Biochemist: A tryptophan marks one edge of this site on RuvC from Delepquintavirus, and the binder is a 71-residue minibinder.

The target sequence: MRVCGIDPSMKTGFVVLDPDGGVLVAVKVEFTDAKGYHRLQLIAKSLGSLVNEWKPDIVVVEGQGFANKFTKVEQTHAHMIVRQSLYTAGIGWYDAPPTTVKKLTTGKGDAKKADMAKSVKERWGFISKSDDVVDAYAMAQIARQIALTGAIPTGVKKHEEPSLP

The starting binder: MKITAKLIGEDTYEVTKEGPDYKHRYEVSLANKNPPIYEILKMYADSDNFSLSKEDVEQIDEAALEEYKKQ

This is the structural model for those sequences.
């Protein structure tokens, strides 16, 4: 069994853990020398490969926040790419809003990046130079909690495809 | 196919994977040491045939580990 956290952005964090909490893969998908749709293509190919090769059983993906409506187009593309990759691979996922991830990790829904890094280190001994990887790791630990307990934490929602009437 | 690694900063390695028609580079961090955990933090692709398979990840991590052991 493998559990996964994904933090969608133009620097997507992707972390897979085993049931004992061991890190199987930790990646920040970032292409600094590509732009536009070529950059999006590279991100999509990378995420498609990661999702299909690791085939996580339980996935937690950060939901897009609504607090800042002015910077959304590229971030929305990244969120779509992550979810489309999972859908195409036949892998289900859970959505967790950013405030939910912060609350489940630090106890505070308004936690700063430093608080997240501190809590992840204190609780699990994991450190990273990338805030995106720290966040993906925190989501992977939420996925691990679901795997171990069978319970879905408050604010985390299983993604369900819409159905026709 | 040729894989090399070099130290480029604190606990940070540049891994180069080169085939006949591509040269891909990866920035790999080994900030976690107990247990050791390898993080791929940036990618540089010069070909649209880019992918990041499980085998690629394992090869990249092993190249960084081998270079770390020489330090």

Structural biologist: Every structure and outcome here is computed by a predictive model, and none is measured. Each round modifies the template, the best design so far.

Biochemist: What comes of Met43Leu in the binder's fourth strand, with Ala45Pro just beyond it?

Structural biologist: The pair is predicted to be beneficial and enters the template. Leu43 keeps methionine's packing on target Val29 and Phe31 and its backbone pairing with Glu30. Pro45, like alanine, touches target Phe31 and Leu42. Proline may stiffen the loop, but neither change is tested alone.

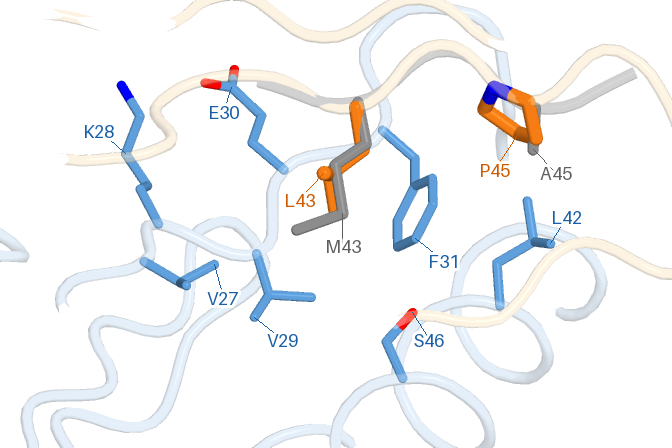
Met43Leu and Ala45Pro near target Val29, Phe31 and Leu42, with old side chains gray, new ones orange and target residues blue. In every panel, a dashed line is a polar contact in that particular model; the text follows the consensus of the predictions, so the two can differ.

Biochemist: And Asn32Leu, in the third strand, with Leu43Met?

Structural biologist: The modelled interaction gets weaker. Met43 makes the same contacts as leucine. Asn32 hydrogen-bonds to the backbone of target Ile127, which leucine's side chain cannot do, and Leu32 only grazes that loop.

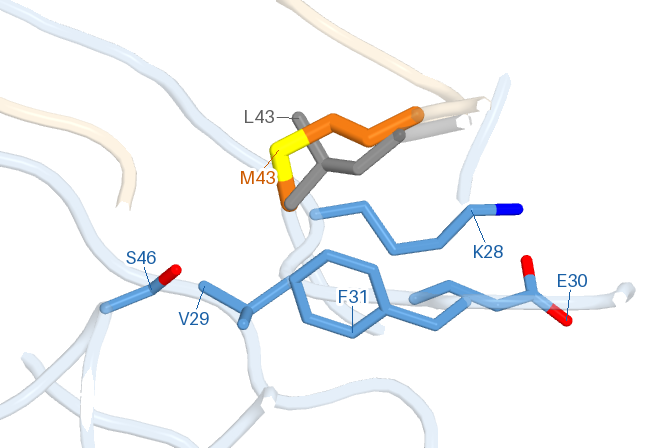
Leu43Met beside target Val29, Glu30 and Phe31.

Biochemist: How about Asn32Phe with Lys54Asn, in the helix?

Structural biologist: These are predicted to be strongly deleterious. In the template, Asn32 bonds to target Ile127, and Lys54 rests against target Glu53 and Trp54. The variant has no reliable placement, so its contacts cannot explain the result.

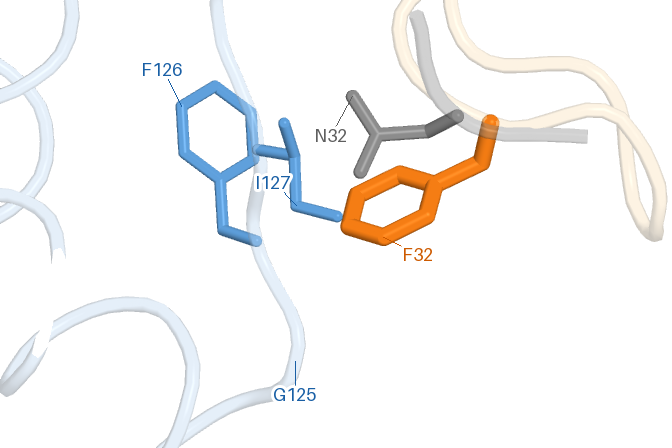
Asn32Phe with target Gly125, Phe126 and Ile127.

Biochemist: Next, Asn49Asp in the loop and Glu67Val in the helix?

Structural biologist: The modelled interaction gets stronger, and both are kept. Aspartate may suit the nearby positive target Lys45, though it only brushes it, as asparagine does. Position 67 makes no lasting contact either way. Binder Asp48 gains a hydrogen bond to target His38, so the benefit may be indirect.

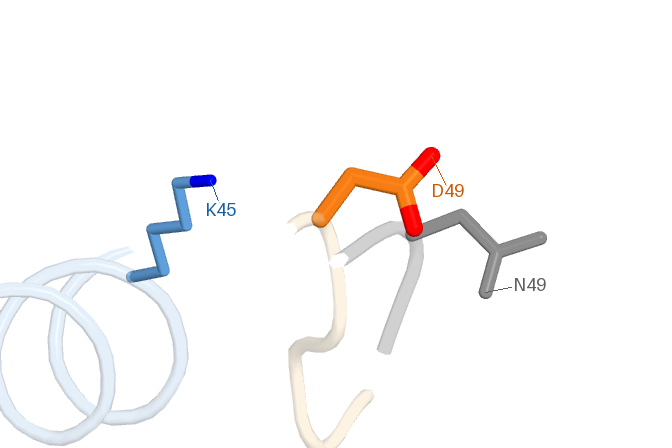
Asn49Asp near target Lys45.

Biochemist: What about Asn32Leu with Glu58Tyr?

Structural biologist: That combination is predicted to be deleterious. Tyr58 lies against target Trp54, which glutamate hardly reaches, and Leu32 meets target Val23 and Phe126. But the bond to target Ile127 disappears again, suggesting that nonpolar contact there cannot replace it.

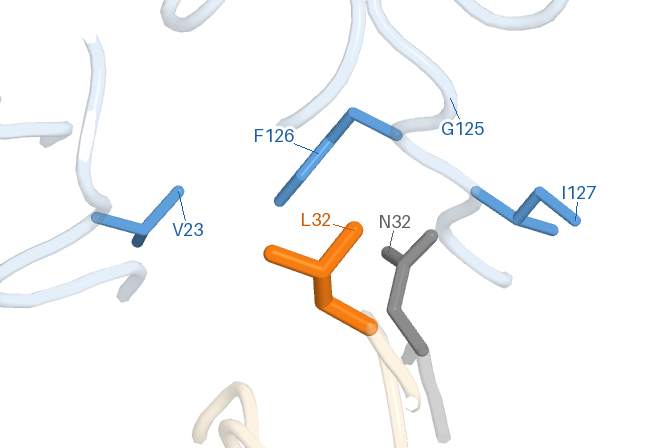
Asn32Leu among target Val23, Phe126 and Ile127.

Biochemist: Arg25Trp, in the third strand, with Glu58Ser?

Structural biologist: The modelled interaction gets much weaker. The old residues merely skim target Asp33 and Trp54, respectively, and the new ones make no stable contact. Binder Ser51 loses a hydrogen bond to target Ser49, but the contacts hardly explain so large a drop.

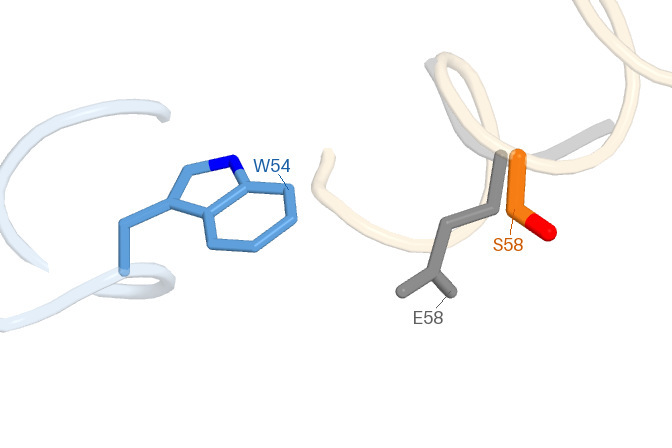
Glu58Ser near target Trp54.

Biochemist: How do Lys42His and Val57Phe fare?

Structural biologist: They are predicted to be strongly deleterious. His42 gains a hydrogen bond to target Glu30, and Phe57 extends valine's contact with target Val25 to Val27 and Leu50. Yet binder Glu39 and Ser51 lose hydrogen bonds. Perhaps the larger ring disturbs the fit.

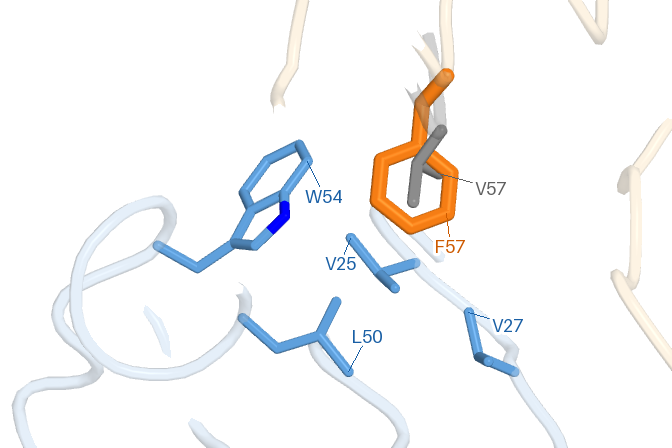
Val57Phe among target Val25, Val27 and Leu50.

Biochemist: Glu10Met, in a loop, with Glu39Arg in the fourth strand?

Structural biologist: Here the modelled interaction gets far weaker, and the binder shifts. Glu39 hydrogen-bonds to target Ser128 and the backbone of Lys129, whereas arginine bonds only to Ala26, backbone to backbone. Position 10 also loses its backbone bond to target Lys129. Removing two negative charges near that lysine probably hurts.

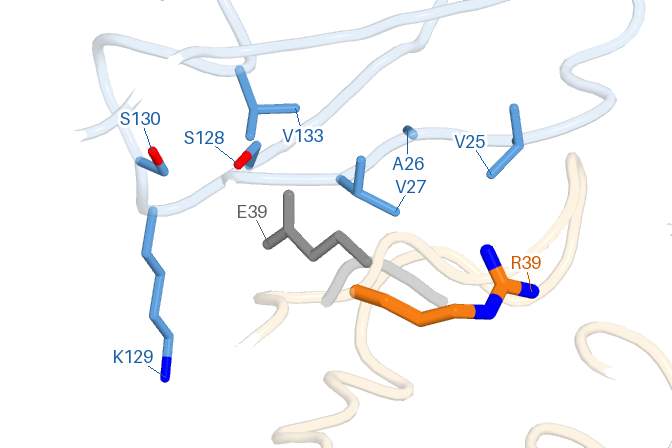
Glu39Arg near target Ala26, Ser128 and Lys129.

Biochemist: And Leu41Gln with Lys54Val?

Structural biologist: A strongly deleterious result is predicted. Leu41 leans on target Lys28, whose long chain offers nonpolar surface, while polar glutamine scarcely touches it. Val54 keeps target Trp54 and removes a positive charge near target Arg2, but loses the packing and backbone bond with Glu53.

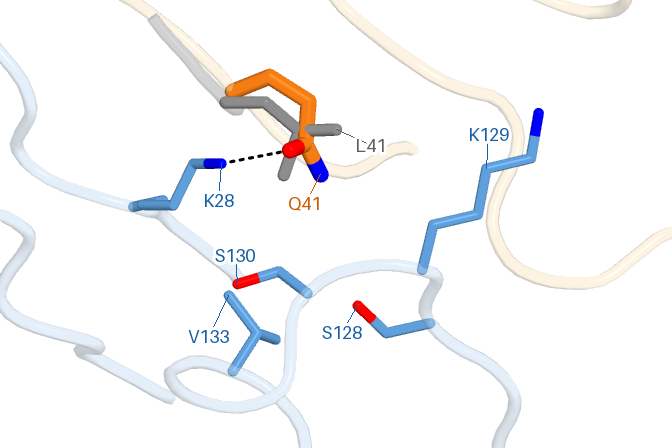
Leu41Gln near target Lys28, Ser128 and Ser130.

Biochemist: What of Tyr38Asn with Glu39Leu?

Structural biologist: Again the modelled interaction gets much weaker. Position 38 stays marginal, beside target Ala26. Leu39 adds packing on target Phe126 and Val133 but forfeits the bonds to Ser128 and Lys129. As with arginine, this suggests the loop needs a hydrogen-bond acceptor.

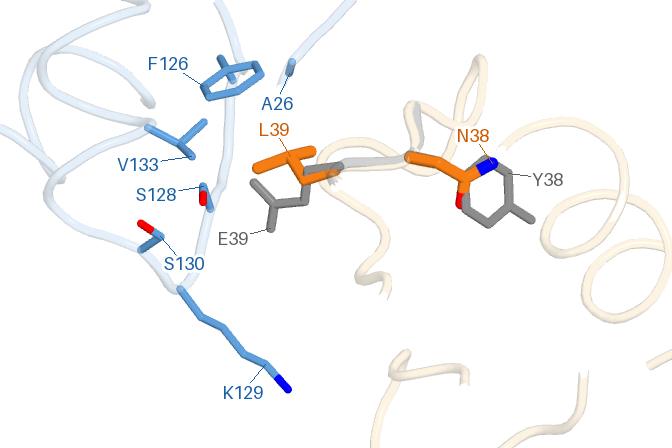
Glu39Leu and Tyr38Asn near target Ala26, Phe126, Ser128 and Val133.

Biochemist: Leu52Glu, in the loop before the helix, with Glu58Lys?

Structural biologist: Together they are predicted to be highly deleterious. Leu52 nestles against target Val27 and Leu50, where a charge is probably unwelcome, and glutamate makes only glancing contacts. Lys58 loses the faint touch on target Trp54. Binder Leu43 also loses its backbone pairing with target Glu30.

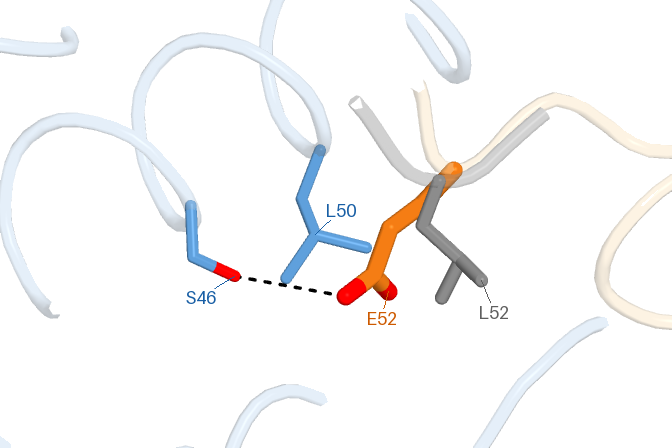
Leu52Glu near target Ser46 and Leu50, with the old binder laid onto the new pose.

Biochemist: What happens with Tyr38Phe and Ser51Ala?

Structural biologist: The modelled interaction gets stronger, so both join the template. Each removes a hydroxyl. Phe38 remains peripheral, and Ala51 still touches target Lys45 while giving up serine's bond to Ser49. Binder Asp49 now forms a salt bridge with target Lys45, and binder Leu52 gains a backbone bond to target Ser49. The loop may settle better.

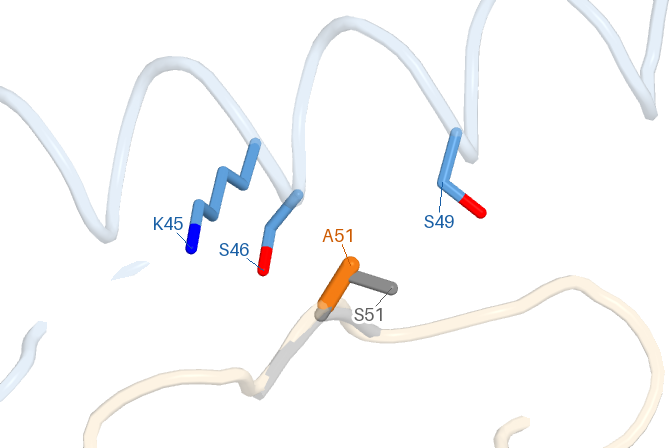
Ser51Ala beside target Lys45, Ser46 and Ser49.

Biochemist: Then Tyr44Lys with Lys54Arg?

Structural biologist: The pair is predicted to be neutral, and the template stays. Arg54 reproduces lysine's contacts with target Glu53 and Trp54. Lys44 largely loses tyrosine's packing on target Thr32 and Asp33, and binder Asp49's salt bridge goes, with no evident net cost.

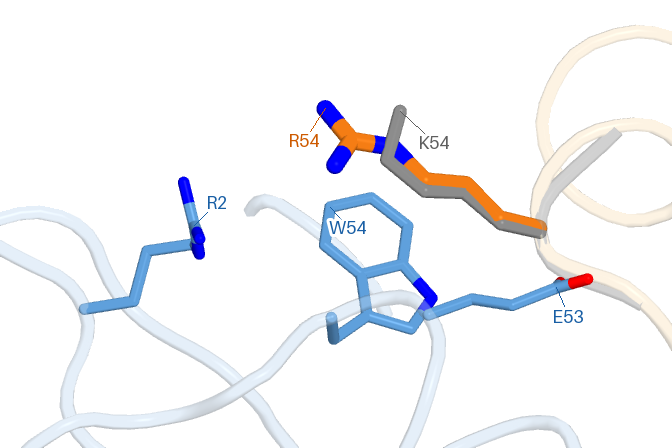
Lys54Arg near target Arg2, Glu53 and Trp54.

Biochemist: Ile40Arg, in the fourth strand, with Phe50Gly in the loop?

Structural biologist: The modelled interaction gets far weaker. Arg40 still touches target Val27 and pairs with Lys28, but its hydrogen bond to Ala26 is no longer backbone to backbone. Glycine removes the ring that meets target Phe31. Either a charge on this nonpolar strip or the missing ring could be responsible.

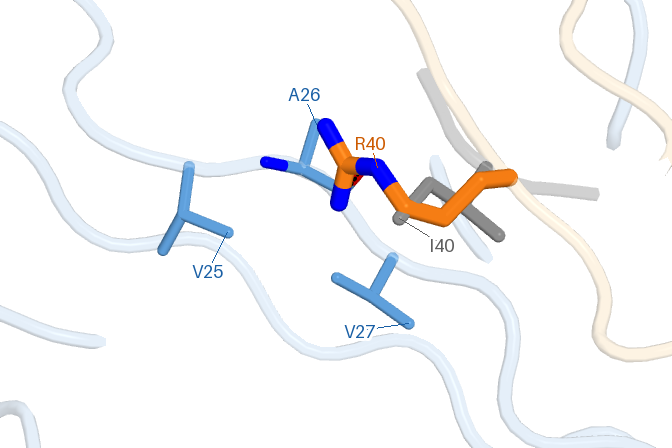
Ile40Arg beside target Val25, Ala26 and Val27.

Biochemist: How about Ala51Arg with Lys54His?

Structural biologist: They are predicted to be deleterious. Arg51 adds a hydrogen bond to target Ser49 and a salt bridge with Glu53, while His54 keeps lysine's packing without the repulsion from target Arg2. Binder Asp49 loses its salt bridge, but so it does in the neutral round, leaving the decline unexplained.

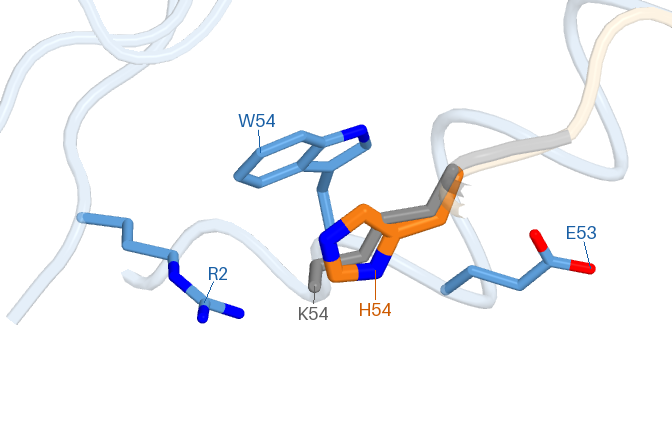
Lys54His near target Arg2, Glu53 and Trp54.

Biochemist: And Ser29Trp, in the third strand, with Phe50Leu?

Structural biologist: The modelled interaction gets much weaker. Trp29 extends serine's contact with target Lys129 to Ile127 and Ser128, but binder Glu10 and Thr12 lose their bonds to that lysine, perhaps through crowding. Leu50 still reaches target Phe31, though it may fit less well than a ring.

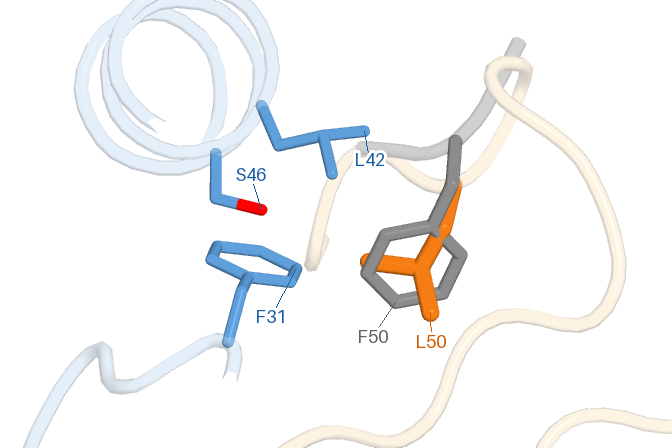
Phe50Leu near target Phe31, Leu42 and Ser46.

Biochemist: Which design comes out best?

Structural biologist: The one carrying Met43Leu, Ala45Pro, Asn49Asp, Glu67Val, Tyr38Phe and Ser51Ala. Its interface is confidently modelled, and its predicted interaction is far stronger than the starting binder's.

Its sequence: MKITAKLIGEDTYEVTKEGPDYKHRYEVSLANKNPPIFEILKLYPDSDDFALSKEDVEQIDEAALEVYKKQ

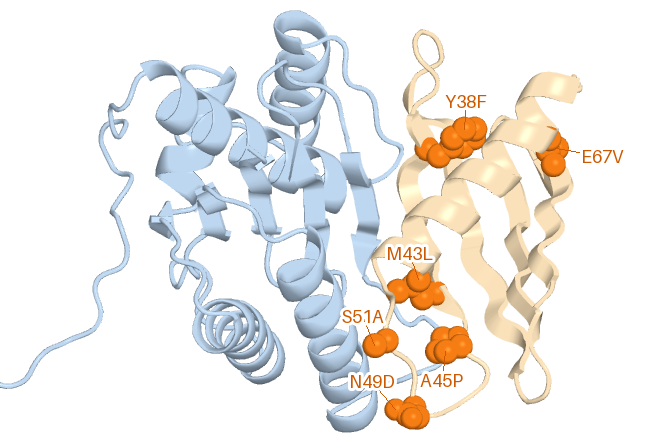
The whole final complex, with the target pale blue, the binder pale orange and side chains that differ from the start as orange spheres.

Biochemist: So what does this target want from a binder?

Structural biologist: The predictions favor a strand pairing with target Ala26, Lys28 and Glu30 through binder positions 40 and 43. They favor nonpolar Ile40, Leu41, Leu43, Leu52 and Val57 over the target's strand and neighboring helix, with Pro45 and aromatic Phe50 against target Phe31.

The target loop around Ile127 and Lys129 appears to want hydrogen bonds, supplied by binder Asn32, Glu39, Thr12 and the Glu10 backbone. Near target His38 and Lys45, the favored binder loop has acidic Asp48 and Asp49 and small Ala51. Lysine or arginine at binder position 54 suits target Glu53 and Trp54.

The predictions argue against nonpolar replacements at binder positions 32 and 39, charges at 40 and 52, and bulk at 29 and 57. Since changes come in pairs, these individual preferences remain inferences.